User: The target is dual specificity protein phosphatase 23: MPPVPPHNFSWVEPDLLAGMALPRLPAHYQYLYENGIRHLVTLTEHKPPYHDTCPGITFHRIRIQDFCPPSLEQIKTFLKIVEDATAKREGVAVHCLHGYGRTGTMLACYLVKSRRITGVDAIHEIRQLRHGSIETTEQEKAVIQFHHHIK
The starting nanobody, numbered sequentially along its chain, is: QVQLQESGGGLVQPGGSLRLSCSASGSISGFLFLGWYRQALGKQRELVANIDSRGRTRYIDSVKGRFTISRDNAKNMVYLQMNSLKPEDTAVYFCNAEKLLNEDDYKIEQYWGQGTQVTVSS

The predicted pose of the binder on its target:
């Protein structure tokens, strides 16, 4: 079966960090592996289907209730996964159901830290890269509060 | 259990337009993704466009700016407006829907229409 990109897949940092919707086919995992992804961060309430069919991809769960912001500890956990993977030149994909709300929030927090920008600027930038990112005021506040925490 | 029926295909000259319609036998409001795929003779079926449950759309590069996907949840319809058609757009076009059957394990089922032929004469 040929590799197929998961819905809404796009790179935020080329070859290092991507956002996407819920992977639902074995071919989605094959696409991720062939494109350098070695870590899958799942933000959904339950595990995605077929998650155990690609042993070359390390599975990480950071469960966030739909429409809710991540906690500070969940943000720190996500960023450590990305930083450790980047040190090994390994790609990370992060997803929720559609790849925009919870996923966009985590990706914005990545931008705050990696590019040393404000929460407001990170929200703007992720929305330019992935239109529709960050769905609730509470999610926006989490990005802004994260910036205040680390500055 | 949802049945999909395409219509609107046909023969058109290069530069012309067609609007494809997909009628669903049940509610489409809860589907994760609705979309159009196409399959040219001797080629693999490929995604053309999709629209998610919140109205966000995505297109493959070769149709971006020329095709527009939309949905009408009240009428259970999905549309593909195809403008500036080219011979390379010739294919059978399929309506596709992805429904979440079970939230506990994210079981997703796909539904396909039978397809409608679009032919762009060279």

Reply: All structures and binding effects here are computed, and none has been measured.

User: What does D52F do in the binder's CDR2?

Reply: It is predicted to bind worse, so the starting design remains the incumbent. D52 rests against the target's H98, while the variant has no reliable placement. A bulky, nonpolar ring may not suit this spot.

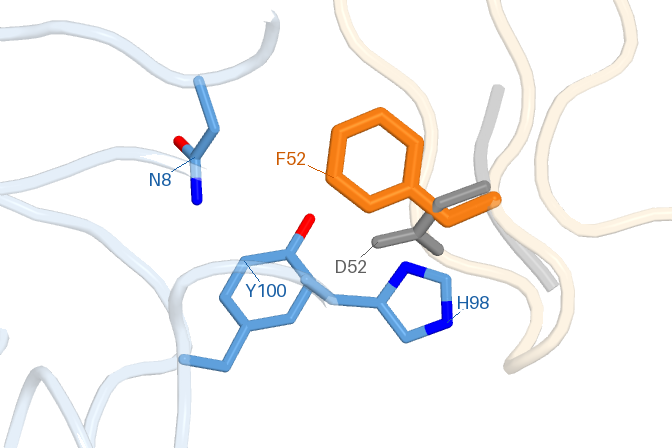
D52F near the target's N8, H98 and Y100, with the old side chain gray, the new one orange and target residues blue. Throughout, dashed lines are the polar contacts of just the one model drawn; the description keeps to bonds found in a majority of the models.

User: How about N50T+N102T+E103G?

Reply: This is computed to be favorable and becomes the incumbent. In CDR2, T50 gives up the hydrogen bond from N50 to the target's H7. In CDR3, T102 and the G103 backbone engage the target's H46, while binder D105 reaches target K47 and H51. Glycine's flexibility may help the loop settle, though no mutation can be credited alone.

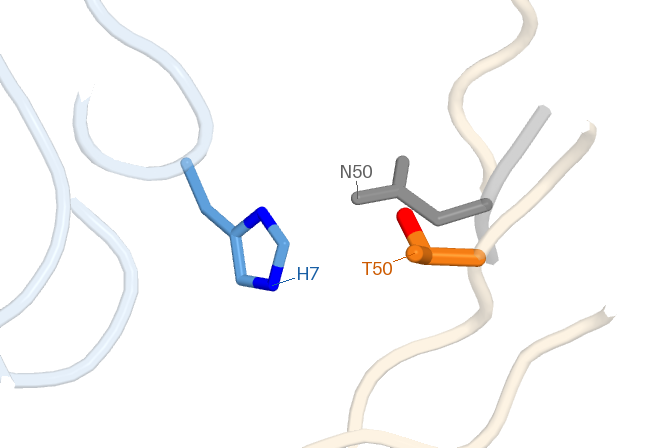
N50T beside the target's H7.

User: And R54Y+D105N?

Reply: The pair is predicted to be deleterious. R54 in CDR2 forms salt bridges with the target's D66 and E135, and D105 in CDR3 hydrogen-bonds to its H51. Both charges disappear and the pose becomes uncertain, so either mutation could be responsible.

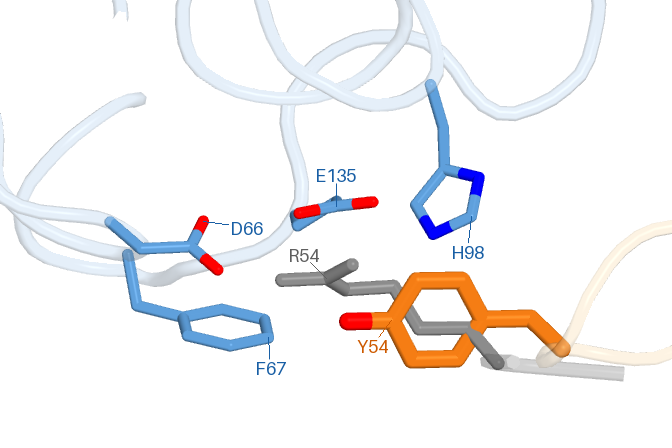
R54Y with the target's D66, F67, H98 and E135.

User: What happens with F33K+Y106L?

Reply: It is predicted to bind worse, with no dependable pose. F33 in CDR1 touches the target's H7 and A21. Y106 in CDR3 lies among target L22, T44, H46, P49 and L97 and hydrogen-bonds to E45. Losing either ring could plausibly loosen the fit.

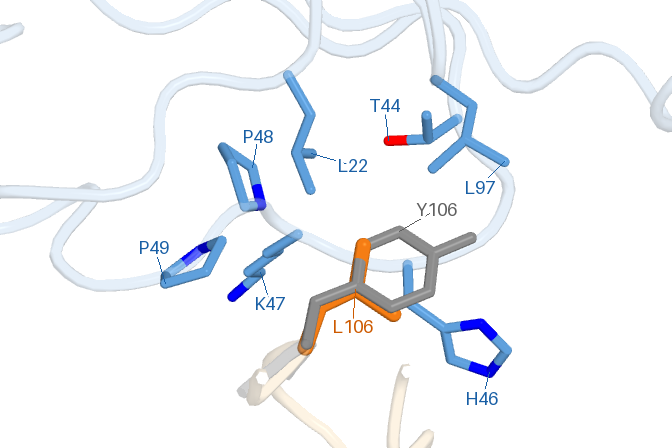
Y106L among the target's L22, T44, H46, K47, P48, P49 and L97.

User: What about R56N+R58Y+G103E?

Reply: The combination is computed to be unfavorable. In CDR2, N56 hydrogen-bonds to the target's Y100 but loses arginine's salt bridge to E135, and Y58 trades a hydrogen bond with target N8 for contact with P5. Restoring E103 removes the backbone bond to target H46. These costs cannot be separated.

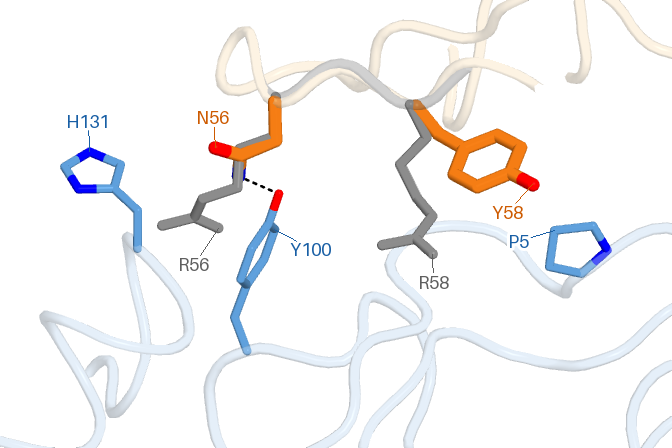
R56N+R58Y near the target's P5, Y100 and H131, with the two designs superposed.

User: What does F33L do?

Reply: It is predicted to be neutral, and the incumbent stays. Leucine keeps contact with the target's H7 and lets go of A21, suggesting that an aromatic ring is dispensable here.

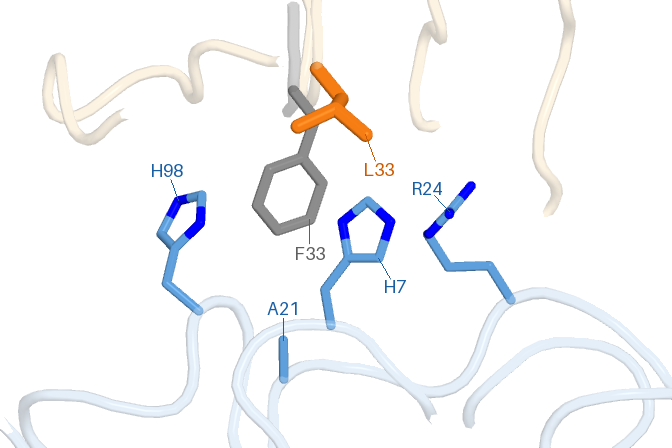
F33L with the target's H7, A21, R24 and H98.

User: And F33L+E98D?

Reply: This variant is predicted to bind better, and both mutations carry forward. D98 in CDR3 keeps the salt bridge to the target's R24, while L33 only grazes target H7 and R24. Since F33L alone is neutral, the gain points to E98D, at least alongside leucine. The shorter acid may hold the same charge pair with less flexibility.

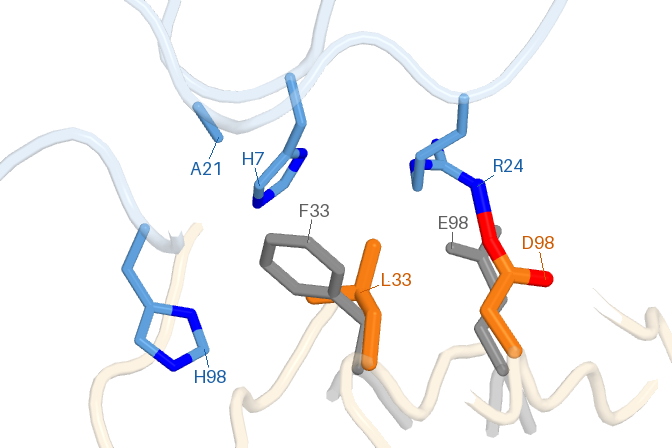
F33L+E98D near the target's H7, A21, R24 and H98.

User: How does L100F+G103N+I108L fare in CDR3?

Reply: It is computed to be strongly unfavorable, and cannot be placed reliably. In the incumbent, L100 skims the target's L22 and L97, the G103 backbone bonds to its H46, and I108 leans on its R24. Crowding or lost loop flexibility could be at fault.

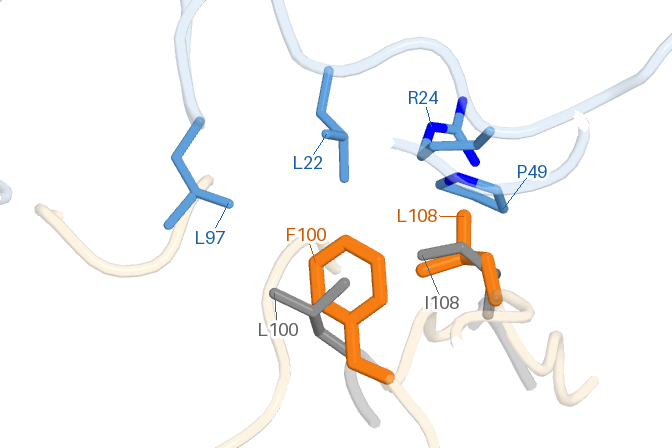
L100F+I108L near the target's L22, R24, P49 and L97, with the two designs superposed.

User: What about R56G?

Reply: It is predicted to bind far better and becomes the incumbent. Glycine surrenders a salt bridge to the target's E135 and a hydrogen bond to the G132 backbone. However, binder D52 now hydrogen-bonds to target H7 and Y100. Removing the long side chain probably lets CDR2 seat more closely.

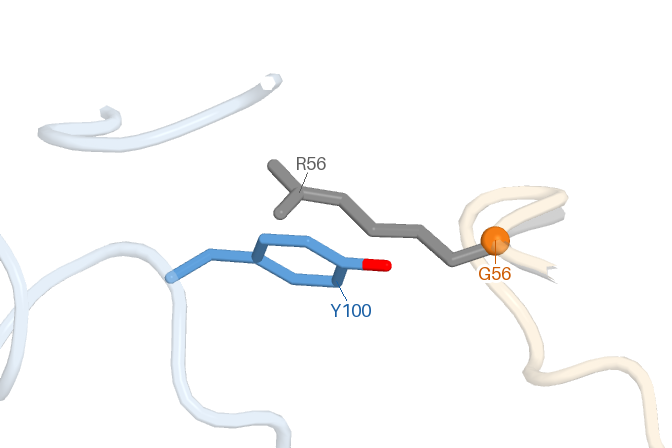
R56G beside the target's Y100, with the two designs superposed.

User: What does R54H+Y106F do?

Reply: The prediction is that it binds worse. H54 replaces the salt bridge to the target's E135 with a hydrogen bond and loses contact with F67. F106 keeps most of tyrosine's packing but has no hydroxyl, and the bond to target E45 goes. Either polar loss might matter.

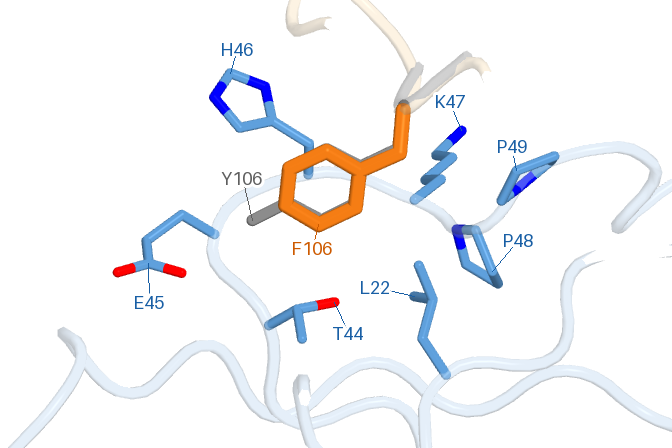
Y106F among the target's L22, T44, E45, H46, K47, P48 and P49.

User: And D52V?

Reply: Valine is predicted to be highly deleterious, leaving no trustworthy pose. Its side chain cannot make the hydrogen bonds that D52 forms with the target's H7 and Y100, which likely explains the loss.

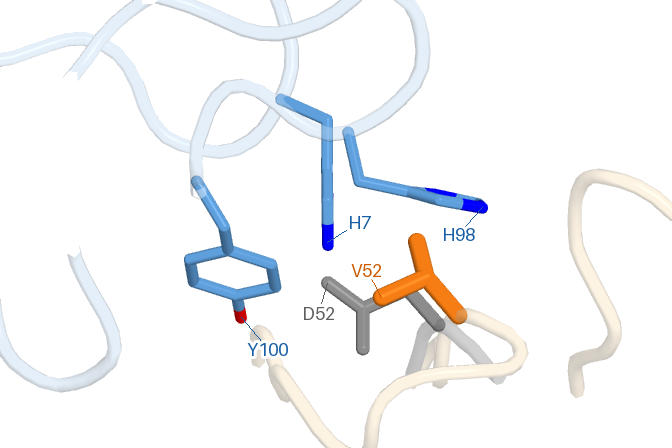
D52V with the target's H7, H98 and Y100.

User: How about G56L+D98Y?

Reply: This pair is predicted to bind far worse, and its placement is unresolved. Leucine adds bulk near the target's H7 and Y100, while tyrosine removes the charge that pairs with its R24. Either could be damaging.

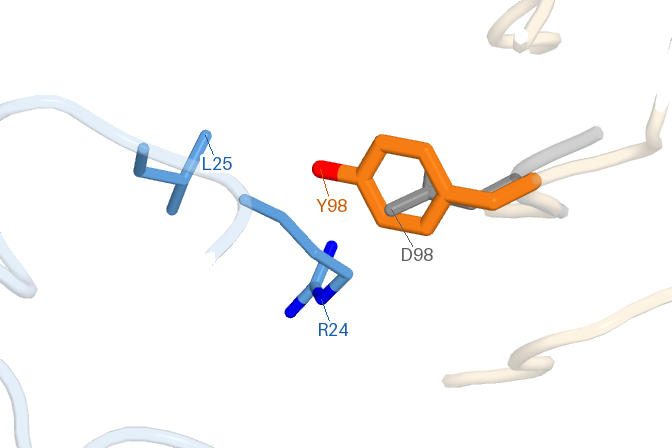
D98Y near the target's R24 and L25, with the two designs superposed.

User: What happens with D52E?

Reply: It is computed to be very unfavorable. Glutamate keeps the charge but loses the hydrogen bonds to the target's H7 and Y100, merely brushing them. Together with the phenylalanine and valine results, this suggests the site needs aspartate's short reach as well as its polarity.

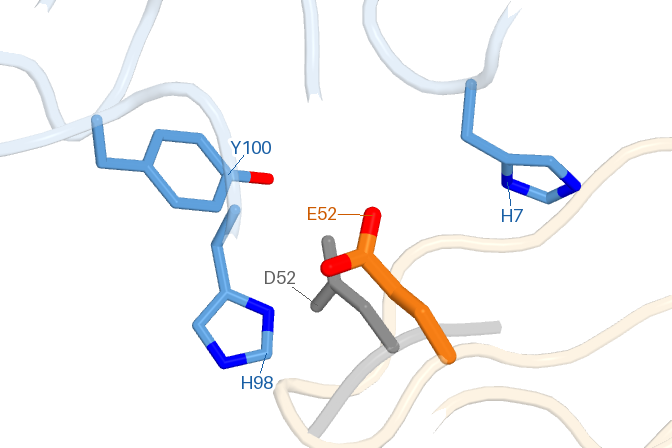
D52E with the target's H7, H98 and Y100.

User: What about L32Y in CDR1?

Reply: It is predicted to be neutral, so L32 stays. Tyrosine keeps contact with the target's R24 and L97, adds H98, and hydrogen-bonds to the backbone of L22 and L97. The extra contacts do not explain the unchanged result.

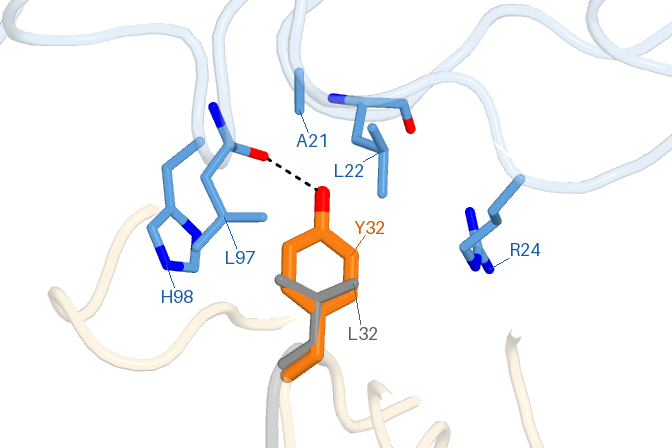
L32Y among the target's A21, L22, R24, L97 and H98.

User: And L32F+R58M?

Reply: This variant is predicted to bind far better and takes over as incumbent. F32 extends leucine's contacts to the target's L22 and H98, while M58 reaches beyond target H7 to V4 and P5. The binder's framework residues Y37, Q44 and E46 also engage target M1 and P2, although S53 and R54 lose their bonds to target H98. Better nonpolar packing is a plausible cause, but neither mutation is tested alone.

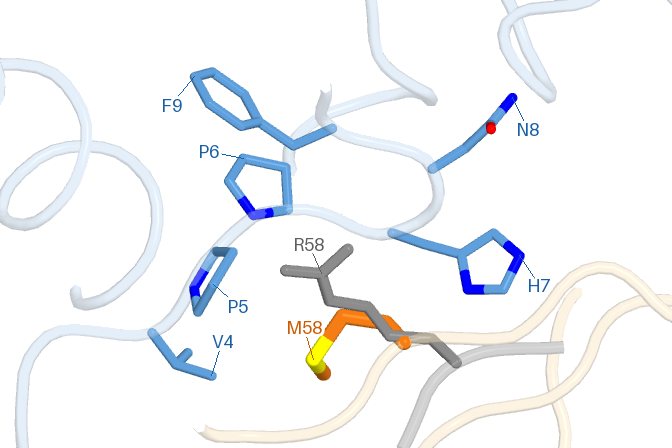
R58M along the target's V4, P5, P6, H7, N8 and F9.

User: What does G56R do in this background?

Reply: It is predicted to be deleterious, so glycine stays. Arginine keeps the backbone bond to the target's H7 and adds contacts with N8 and Y100, without regaining the E135 salt bridge. The added contacts do not account for the loss, but the result agrees with the earlier preference for glycine.

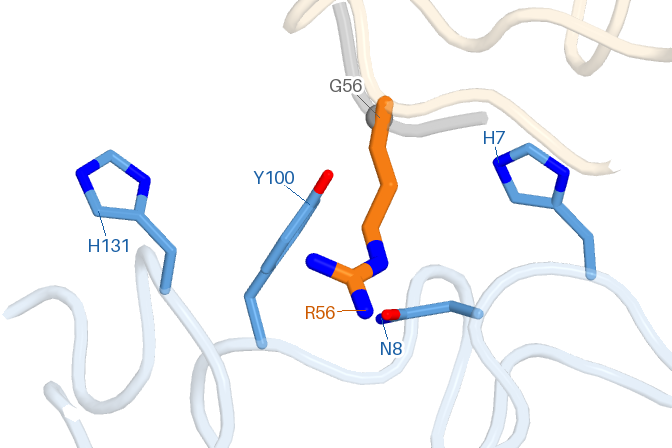
G56R near the target's H7, N8, Y100 and H131.

User: Which design is best overall, and what does this target want?

Reply: The best carries L32F+F33L+N50T+R56G+R58M+E98D+N102T+E103G and is predicted to bind far better than the start, with a confidently modelled interface.

Its sequence is: QVQLQESGGGLVQPGGSLRLSCSASGSISGFFLLGWYRQALGKQRELVATIDSRGGTMYIDSVKGRFTISRDNAKNMVYLQMNSLKPEDTAVYFCNADKLLTGDDYKIEQYWGQGTQVTVSS

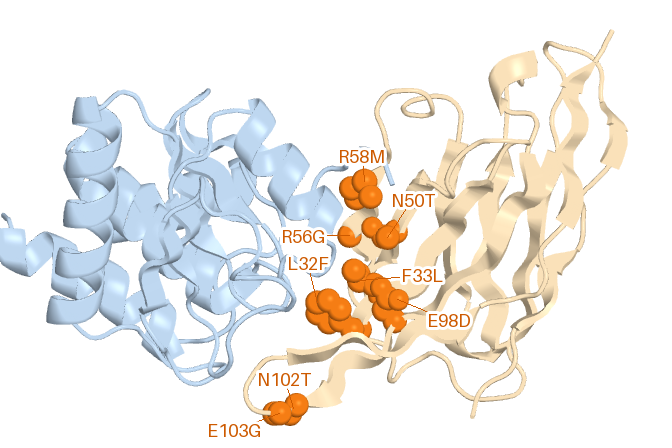
The final complex, with the target pale blue, the binder pale orange and side chains that differ from the start as orange spheres.

The predictions most clearly favor a compact CDR2, with aspartate at binder position 52 bonding to the target's H7 and Y100, and glycine at 56. As a pair, they also favor the nonpolar binder residues F32, against the target's L22, R24, L97 and H98, and M58, along its N-terminal V4, P5 and H7.

The favored charge pairs are binder D98 with target R24 and binder R54 with target E135. The target's T44–H51 loop is held by binder T102, G103, D105 and Y106, whose ring packs there while it bonds to target E45. Support for these CDR3 residues and R54 is less direct, since they change only in combinations.

The predictions argue against a longer acid or a nonpolar residue at binder position 52, and against arginine at 56. More tentatively, they discourage removing the charges at 54 and 98 or replacing G103 and Y106. Extra hydrogen bonds alone, as at positions 32 and 56, bring no predicted gain.